Interviewer: How does a small helical protein hold on to a surface that mixes greasy side chains with loops whose polar backbone is exposed to water? That is the problem at this site on a glutathione S-transferase from Burkholderiaceae.

The target sequence: MKLVGPWLSGYTRRVGVTLNLLNIPFEHLPYHAYRQPERVAAFSPMKRVPALQLDDGQVLIDSGAIVDYLDSLVPAEQRLMPAGGPERVRAMQLVSYAAACYDKLARYCDELMLRPESHRLPHLQAGYLEQMQAGFGILNDAHAEPWLLGARISQADIMTVIAFQSAAVVMPHAITGDAFPRLARLAQHAMQSTAFSSTVPDLSDLQASGLVGTNGGA

The starting minibinder, 93 residues long: GGRYREYYEKIVDLYNEVVETGLFSRSVLNALIEVLDELGKKVEDPDLKSDVRSVYYIARVKVVYEKPPDTSTPDNQELLRYIEALYREVAEF

Computed backbone of the complex, before any changes:
Amino acid sequence: MKLVGPWLSGYTRRVGVTLNLLNIPFEHLPYHAYRQPERVAAFSPMKRVPALQLDDGQVLIDSGAIVDYLDSLVPAEQRLMPAGGPERVRAMQLVSYAAACYDKLARYCDELMLRPESHRLPHLQAGYLEQMQAGFGILNDAHAEPWLLGARISQADIMTVIAFQSAAVVMPHAITGDAFPRLARLAQHAMQSTAFSSTVPDLSDLQASGLVGTNGGA
Amino acid sequence: GGRYREYYEKIVDLYNEVVETGLFSRSVLNALIEVLDELGKKVEDPDLKSDVRSVYYIARVKVVYEKPPDTSTPDNQELLRYIEALYREVAEF
Repeated sequence: MKLVGPWLSGYTRRVGVTLNLLNIPFEHLPYHAYRQPERVAAFSPMKRVPALQLDDGQVLIDSGAIVDYLDSLVPAEQRLMPAGGPERVRAMQLVSYAAACYDKLARYCDELMLRPESHRLPHLQAGYLEQMQAGFGILNDAHAEPWLLGARISQADIMTVIAFQSAAVVMPHAITGDAFPRLARLAQHAMQSTAFSSTVPDLSDLQASGLVGTNGGA
Repeated sequence: GGRYREYYEKIVDLYNEVVETGLFSRSVLNALIEVLDELGKKVEDPDLKSDVRSVYYIARVKVVYEKPPDTSTPDNQELLRYIEALYREVAEF
């Protein structure tokens, strides 16, 4: 399998962590949708990451669909989503909150990376932050330790850690361990695993993105 | 003393602690983040402000992603050089 996208892409990192936890081997192709659109287009005509090319050449897109497919490749006891019932509904809702937080972060980042400063809309950026804080608050109030659902790691943990770490880097004054102490503990616990620690974005990618220059304002 | 003497002294103390222990411990990185955050708000010179923010950002990334603390790594040796260059620059003001 070939995973297309940089670790700077949180949805790409989600797929990478999933592949690691399920012990599925892959080749990582760290092509950027914005800087290397032609390389991404060779795998995905929409020029979006992540894209997962299967061994038969088929390409899957959308991290949610990709991780659902990956769960289907392993025995039920190894899967990262509950099989059904109320536990599955709870896991799906936590994933939805975490993904929504990351979506707002991504829109905030798009304003910084893709829009000239004179064309940015401060009221939209403030709205994205407010929605992220609400979502992270809900996730932070989730009770189970060491993982959000309890003893077993799930996609809820994966997406939450990625969304929280990404937001904490981009918005260092608003998205903090002091503001969300349970999410900070969750992220620290997750980072003890090489499944998470091997997918950390490169500092050079973060610097090249232009996101560093705006963090002092937030 | 200099305009930023309090911050200079704190940065030097943190630098010396890292050199002595060989570790960018979480507590040292958090203390550095706090000092550089406060200093960055007070600095008016655009070049110094940019340099403060750069070191602040690198320290944030190391804490958020739980980067290895051992100073023998190339990344941590580079951070040591940045911190030293920074406190020497701060001393000029």

Designer: It has to cover nonpolar surface while compensating polar groups for the water they lose. Nothing here comes from an assay; every structure and every effect on binding is a model's prediction.

At the start, the binder's third helix makes most of the contact. Its Tyr56 and Arg60 lie against target Pro172, Tyr57 against Val212, Ile58 against Leu203 and Val61 against Leu206, while Val64 and Tyr65 meet target Gln165 and Val169. Any residue numbered above 93 belongs to the target. Each design is compared with the baseline, meaning the best design so far.

Interviewer: Does Y65F gain or lose affinity relative to the start?

Designer: It is predicted to lose affinity. Binder Tyr65, at the end of the third helix, sits among target Gln165, Val169, Val200 and Pro201. Phenylalanine keeps those neighbours and adds target Arg13, so the contacts don't explain the loss. The hydroxyl may suit this partly polar spot.

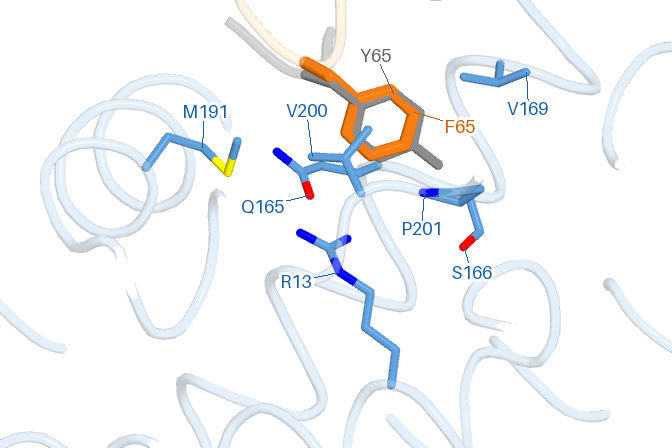
Y65F beside target Arg13, Gln165, Val169 and Pro201, with the old side chain gray, the new one orange and target residues blue. The close-ups each come from a single predicted structure, whose polar contacts are dashed; a bond that most other predictions lack is treated as absent in the text.

Interviewer: Is E66V predicted to strengthen or weaken binding?

Designer: Neither; predicted binding stays about the same. Glu66, in the binder loop after that helix, rests on target Met191. Valine only grazes it, but the pose shifts and binder Val61 reaches Val212, perhaps compensating. The baseline keeps Glu66.

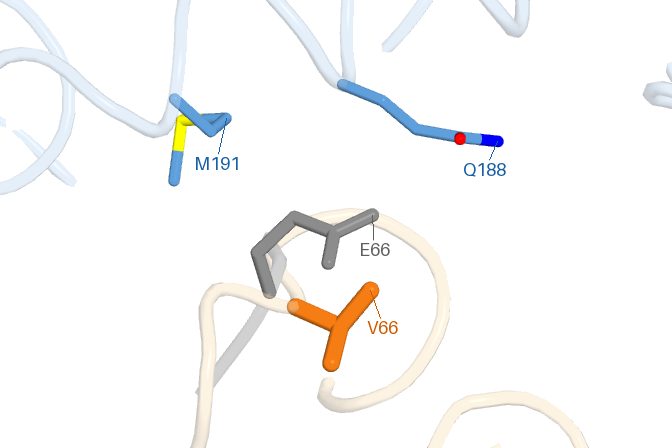
E66V near target Gln188 and Met191.

Interviewer: What happens to binding with Y65I?

Designer: Predicted binding decreases sharply. Tyrosine reaches across to target Val200 and Pro201, whereas the isoleucine design cannot be placed reliably at all. A short, branched side chain probably can't fill the ring's space.

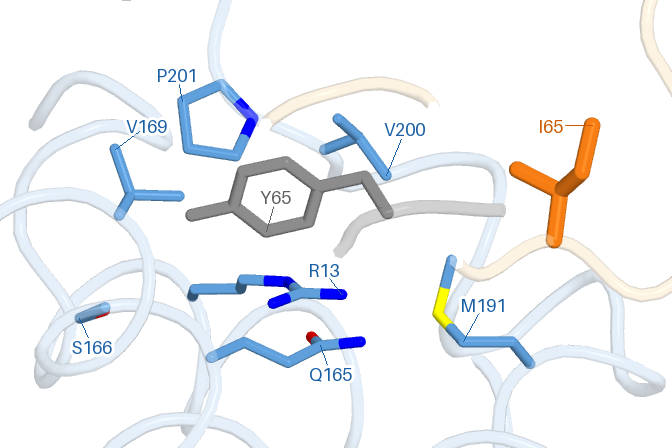
Y65I laid onto the earlier design's pose, among target Gln165, Val169, Val200 and Pro201.

Interviewer: Does Y57W tighten or loosen the binder's grip?

Designer: Neither; the modelled grip is essentially unchanged. In the middle of the third helix, tryptophan keeps tyrosine's contact with target Val212, adds Val169, Val170, Leu211 and Gly216, and hydrogen-bonds to the backbone of Leu211 and Thr214. But the binder moves, losing Val64's hydrogen bond to Gln165 and Glu66's contact with Met191. Gains and losses seem to cancel, and the mutation isn't kept.

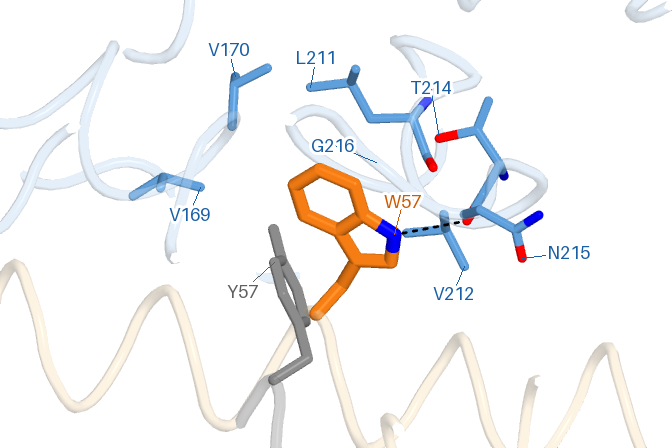
Y57W with target Val169, Val170, Leu211, Val212 and Thr214.

Interviewer: Is the effect of D37N/R60M on affinity positive, negative or null?

Designer: Negative, by prediction. In the binder's second helix, Asn37 preserves aspartate's hydrogen bond to target His173. Met60 still touches Pro172 and adds Val212, while Glu66 leaves Met191. Both mutations remove a charge, and either could be responsible.

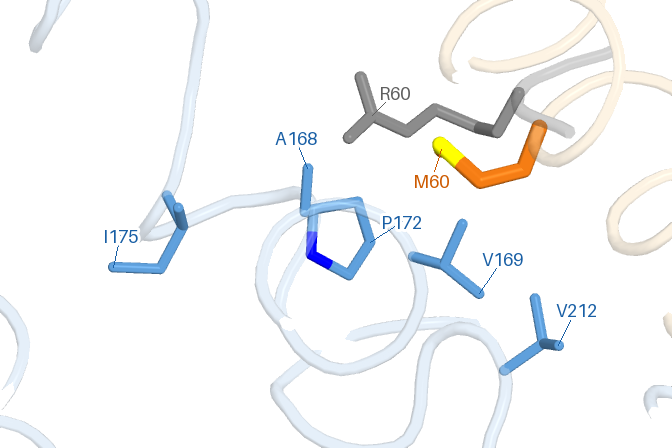
R60M near target Ala168, Val169, Pro172 and Val212.

Interviewer: Does Y65L gain or lose affinity?

Designer: It loses a great deal of predicted affinity, and no trustworthy pose emerges. Leucine is hydrophobic and branches farther out than isoleucine, yet fares similarly. That suggests the patch between target Val169 and Pro201 prefers a flat aromatic ring.

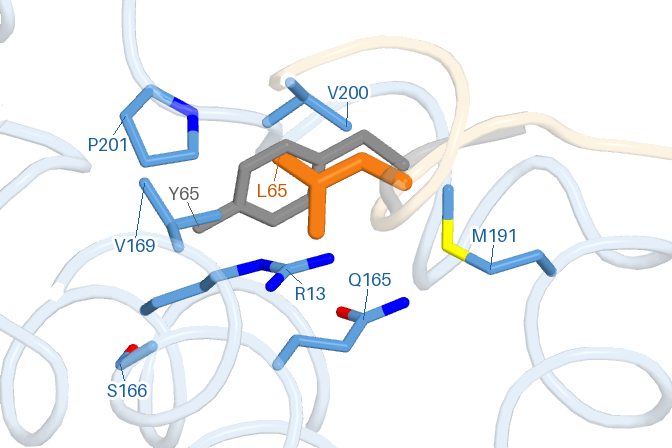
Y65L laid onto the earlier design's pose, beside target Gln165, Val169, Val200 and Pro201.

Interviewer: Is Y57I/V61Y expected to strengthen or weaken binding?

Designer: It is predicted to strengthen it greatly, and becomes the baseline. Where binder Val61 touches only Leu206, Tyr61 also lies against target Val169, Pro201, Asp202 and Leu203, and hydrogen-bonds to the backbone of Pro201 and Leu203. Tyrosine suits such a place, with a ring for the nonpolar surface and a hydroxyl for the backbone.

Ile57 keeps the contact with Val212. In the shifted pose, binder Ser54 and Ile58 join it there, and Ser54 hydrogen-bonds to the backbone of Gly213. This design alone can't divide the credit between the mutations.

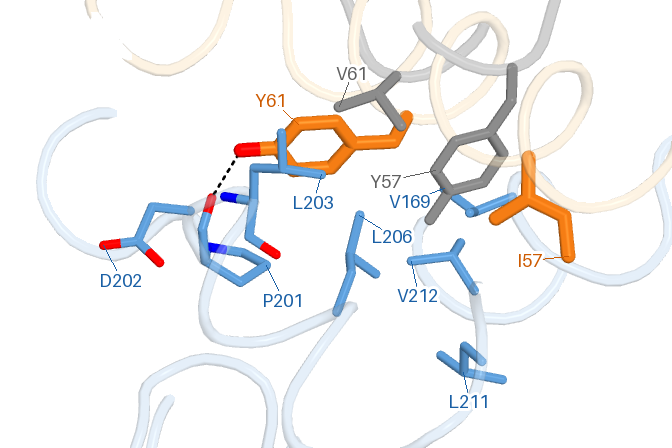
V61Y and Y57I with target Val169, Pro201, Leu203, Leu206 and Val212.

Interviewer: Suppose K41P goes into that baseline. What happens to binding?

Designer: Computed binding decreases. Lys41, in the binder's second helix, has no consistent target partner, while proline meets Thr214 and Asn215. However, the pose shifts, Ser54 loses Val212 and Gly213, and Tyr56 leaves Pro172 for the loop around Gly213. Proline lacks the amide hydrogen a helix relies on, so it may distort the binder.

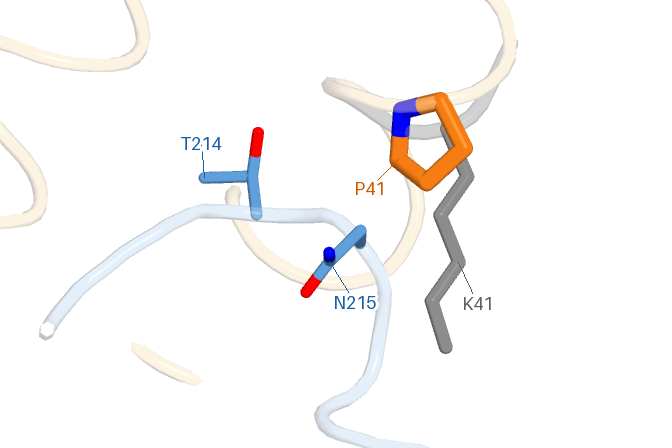
K41P near target Thr214 and Asn215, with the old binder laid onto the new pose.

Interviewer: Does the reversal I57Y weaken or strengthen the grip?

Designer: It weakens the predicted grip greatly. Tyrosine still touches target Val212, but the binder moves, Ser54 and Ile58 come off that valine, and Ser54's bond to Gly213 disappears. This design is the start plus V61Y alone, so Tyr61 isn't enough. Ile57 matters alongside it, probably by letting its neighbours settle against the target loop.

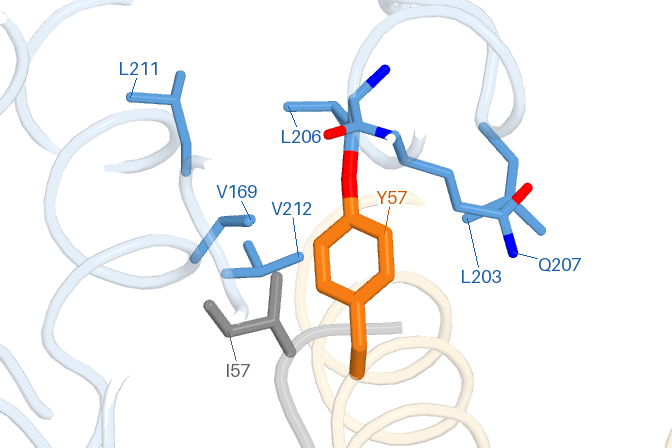
I57Y among target Val169, Leu203, Leu206 and Val212.

Interviewer: Is R53Q/Y61A positive, negative or null for affinity?

Designer: The predicted effect is negative. Ala61 retains only target Val169, giving up tyrosine's other packing and its hydrogen bonds. Binder position 53, earlier in the same helix, trades a glancing touch on Leu112 for contact with Asn215, and Ser54 and Ile57 slip off Val212. Losing the ring is the likelier cause, though it isn't isolated.

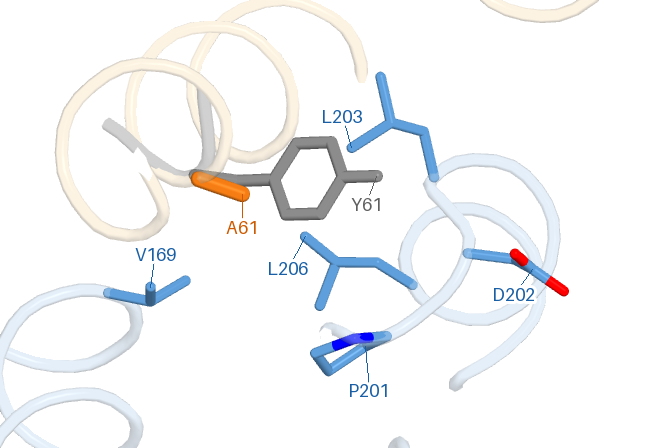
Y61A with target Val169, Pro201, Asp202, Leu203 and Leu206.

Interviewer: Does Y56F/R81V gain or lose affinity against the baseline?

Designer: Neither gain nor loss is predicted, so the baseline stands. Phe56 rests on target Pro172 as tyrosine does, suggesting the hydroxyl is dispensable. In the binder's fourth helix, Val81 gives up most of arginine's contact with Gly216, which binder Ala85 now meets.

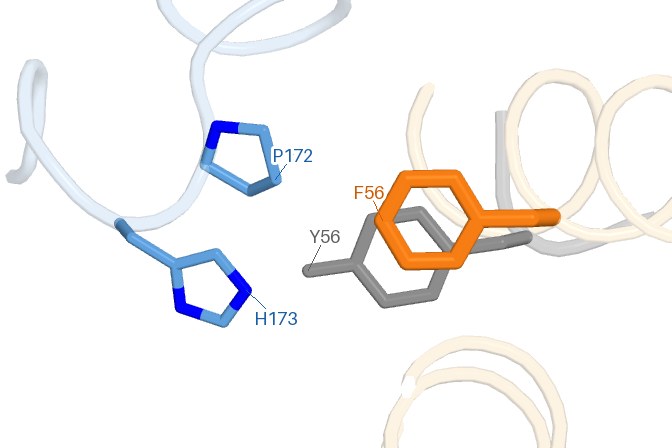
Y56F beside target Pro172 and His173.

Interviewer: Is R60K predicted to strengthen or weaken binding?

Designer: It is predicted to strengthen it, and joins Y57I/V61Y in the baseline. Binder Arg60 touches Pro172 and hydrogen-bonds to the backbone of target Ala168. Lysine instead lies against Val169 and bonds to the backbone of Val169 and Met171. A target helix ends here, and its free carbonyls plausibly suit lysine's compact ammonium group better than arginine's broad tip. Nearby, binder Tyr56 exchanges Pro172 for a bond to the His173 backbone, and Arg53 settles against Leu112.

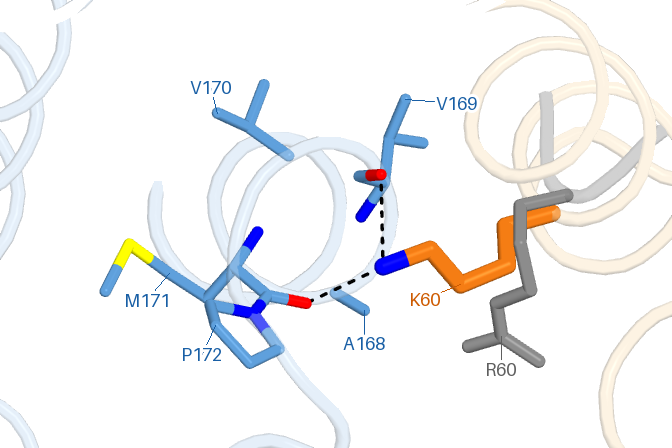
R60K with target Ala168, Val169, Met171 and Pro172.

Interviewer: What happens to binding if I57F/V90I is introduced?

Designer: Modelled binding decreases steeply. Phe57 reaches beyond isoleucine's partner Val212 to target Val169, Leu203 and Leu206, but the pose shifts, parting Ser54 from Val212 and Arg53 from Leu112. Binder position 90, in the fourth helix, has no lasting target contact either way. I suspect the ring at 57, given I57Y, although V90I can't be excluded.

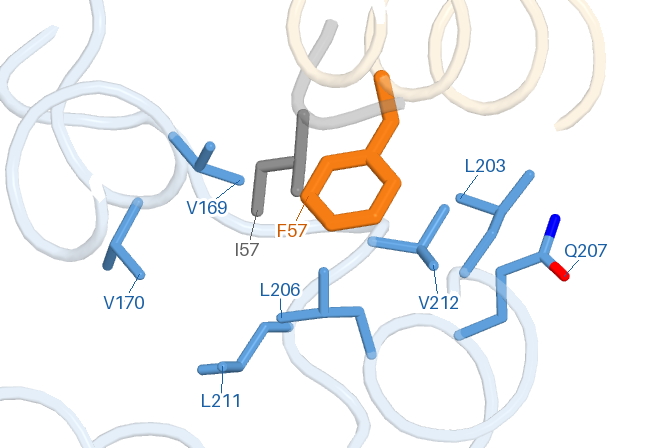
I57F among target Val169, Leu203, Leu206 and Val212.

Interviewer: Does K41P/Y65F tighten or loosen the grip?

Designer: It loosens the predicted grip greatly. Pro41 again meets target Thr214 and Asn215, while the binder shifts and loses Ser54's contact with Val212 and Arg53's with Leu112. Phe65 keeps tyrosine's neighbours. Each mutation is unfavourable alone on an earlier baseline, so both probably contribute.

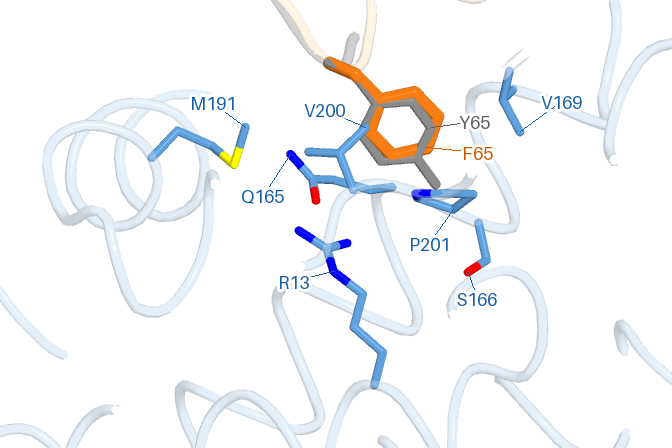
Y65F with target Gln165, Val169, Val200 and Pro201.

Interviewer: Is the effect of E66K positive, negative or null?

Designer: Null, as computed, and it isn't carried forward. In this baseline, binder Glu66 only brushes target Gln188 and Met191. Lysine brushes just Gln188, and Tyr61 loses its packing against Leu203. Tolerance of a charge reversal suggests this loop position contributes little.

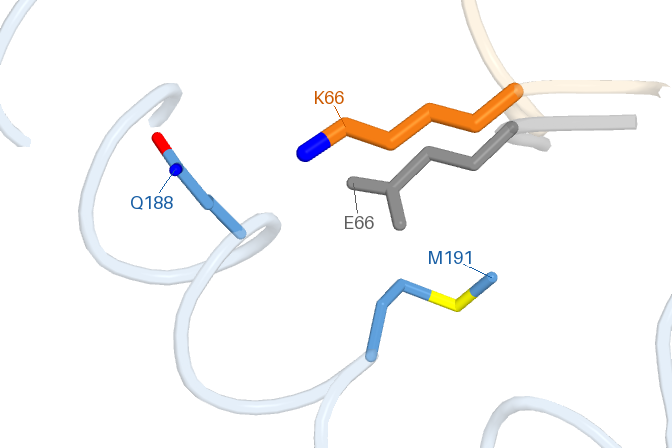
E66K near target Gln188 and Met191.

Interviewer: Does Y56W gain or lose affinity?

Designer: Neither, according to the prediction, so Tyr56 stays. Its hydrogen bond to the target His173 backbone gives way to tryptophan resting on Pro172, apparently an even trade.

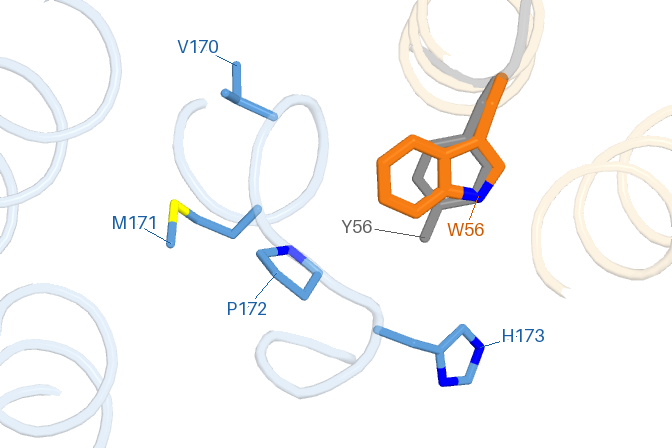
Y56W beside target Met171, Pro172 and His173.

Interviewer: Is P46G/Y65I expected to strengthen or weaken binding?

Designer: It is predicted to weaken it severely, leaving no dependable pose to inspect. Binder Pro46, early in the third helix, only skims target Glu117, whereas Tyr65 is seated against Gln165, Val169, Val200 and Pro201. Glycine may loosen the helix, but Y65I alone has the same effect on the starting design and is probably sufficient.

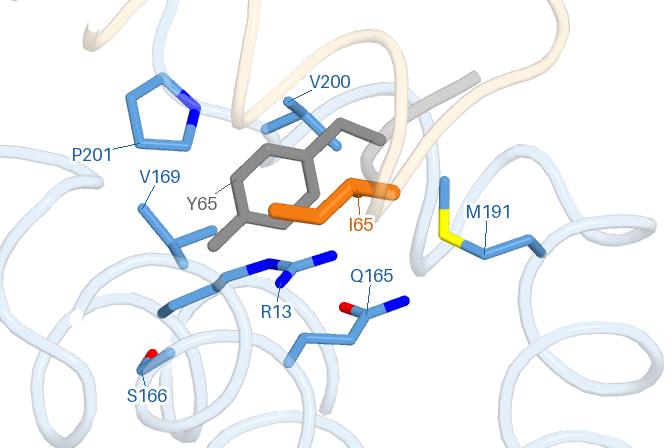
Y65I with target Gln165, Val169, Val200 and Pro201.

Interviewer: And what happens to binding with D51Y?

Designer: Predicted binding stays put, and the mutation isn't kept. Asp51, in the binder's third helix, has no regular target partner. Tyrosine reaches Gly216 and Gly217, binder Tyr82 also meets Gly217, and Arg53 bonds to the Leu211 backbone. Those glycines are in the target's tail, which may be too mobile to reward contact.

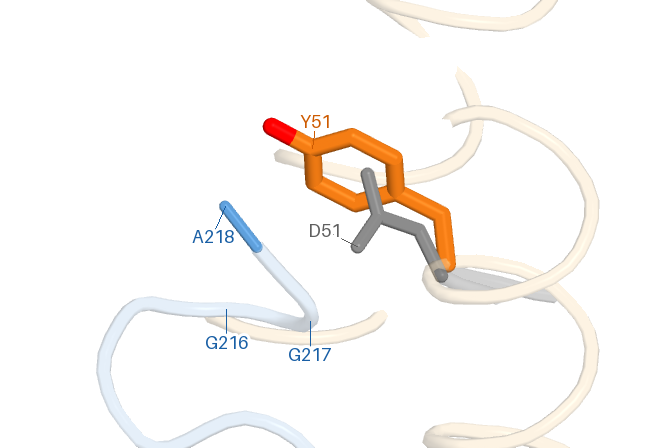
D51Y near target Gly216, Gly217 and Ala218.

Interviewer: Which design comes out best overall?

Designer: The one carrying Y57I/R60K/V61Y. It is predicted to bind far better than the start, with a confidently modelled interface.

Its sequence: GGRYREYYEKIVDLYNEVVETGLFSRSVLNALIEVLDELGKKVEDPDLKSDVRSVYIIAKYKVVYEKPPDTSTPDNQELLRYIEALYREVAEF

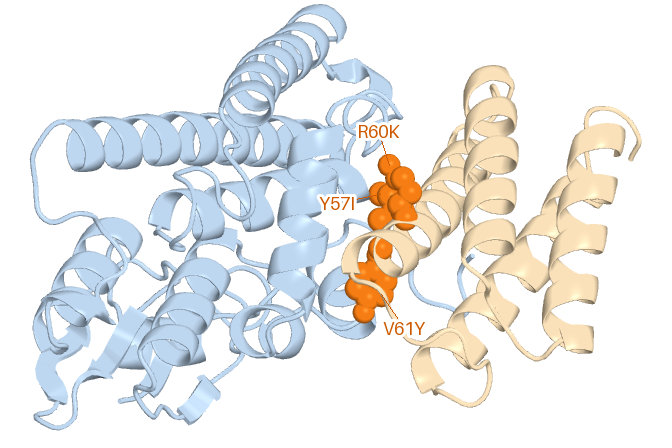
The whole final complex, with the target pale blue, the binder pale orange and the Y57I/R60K/V61Y side chains as orange spheres.

Interviewer: So what does this target want from a binder?

Designer: The predictions favour a helix that covers nonpolar side chains while hydrogen-bonding to the backbone beside them. Binder position 65 prefers tyrosine, against target Val169, Val200 and Pro201. Tyrosine at 61 spans the stretch from Pro201 to Leu206, paired with a compact isoleucine at 57 that shares Val212 with Ser54 and Ile58. Lysine at 60 suits the backbone of Val169 and Met171. Around these, binder Val64 covers Ala168, and Glu78 and Tyr82 bond to Gln207, though no mutation tests them.

Positions 51, 56 and 66 tolerate the substitutions tried. The predictions argue against aliphatic residues or loss of the hydroxyl at 65, proline at 41, and tyrosine or probably phenylalanine at 57 once Tyr61 is present. They also caution against adding contacts at the expense of the pose, since every design that pulls Ser54 off target Val212 is predicted to bind less well.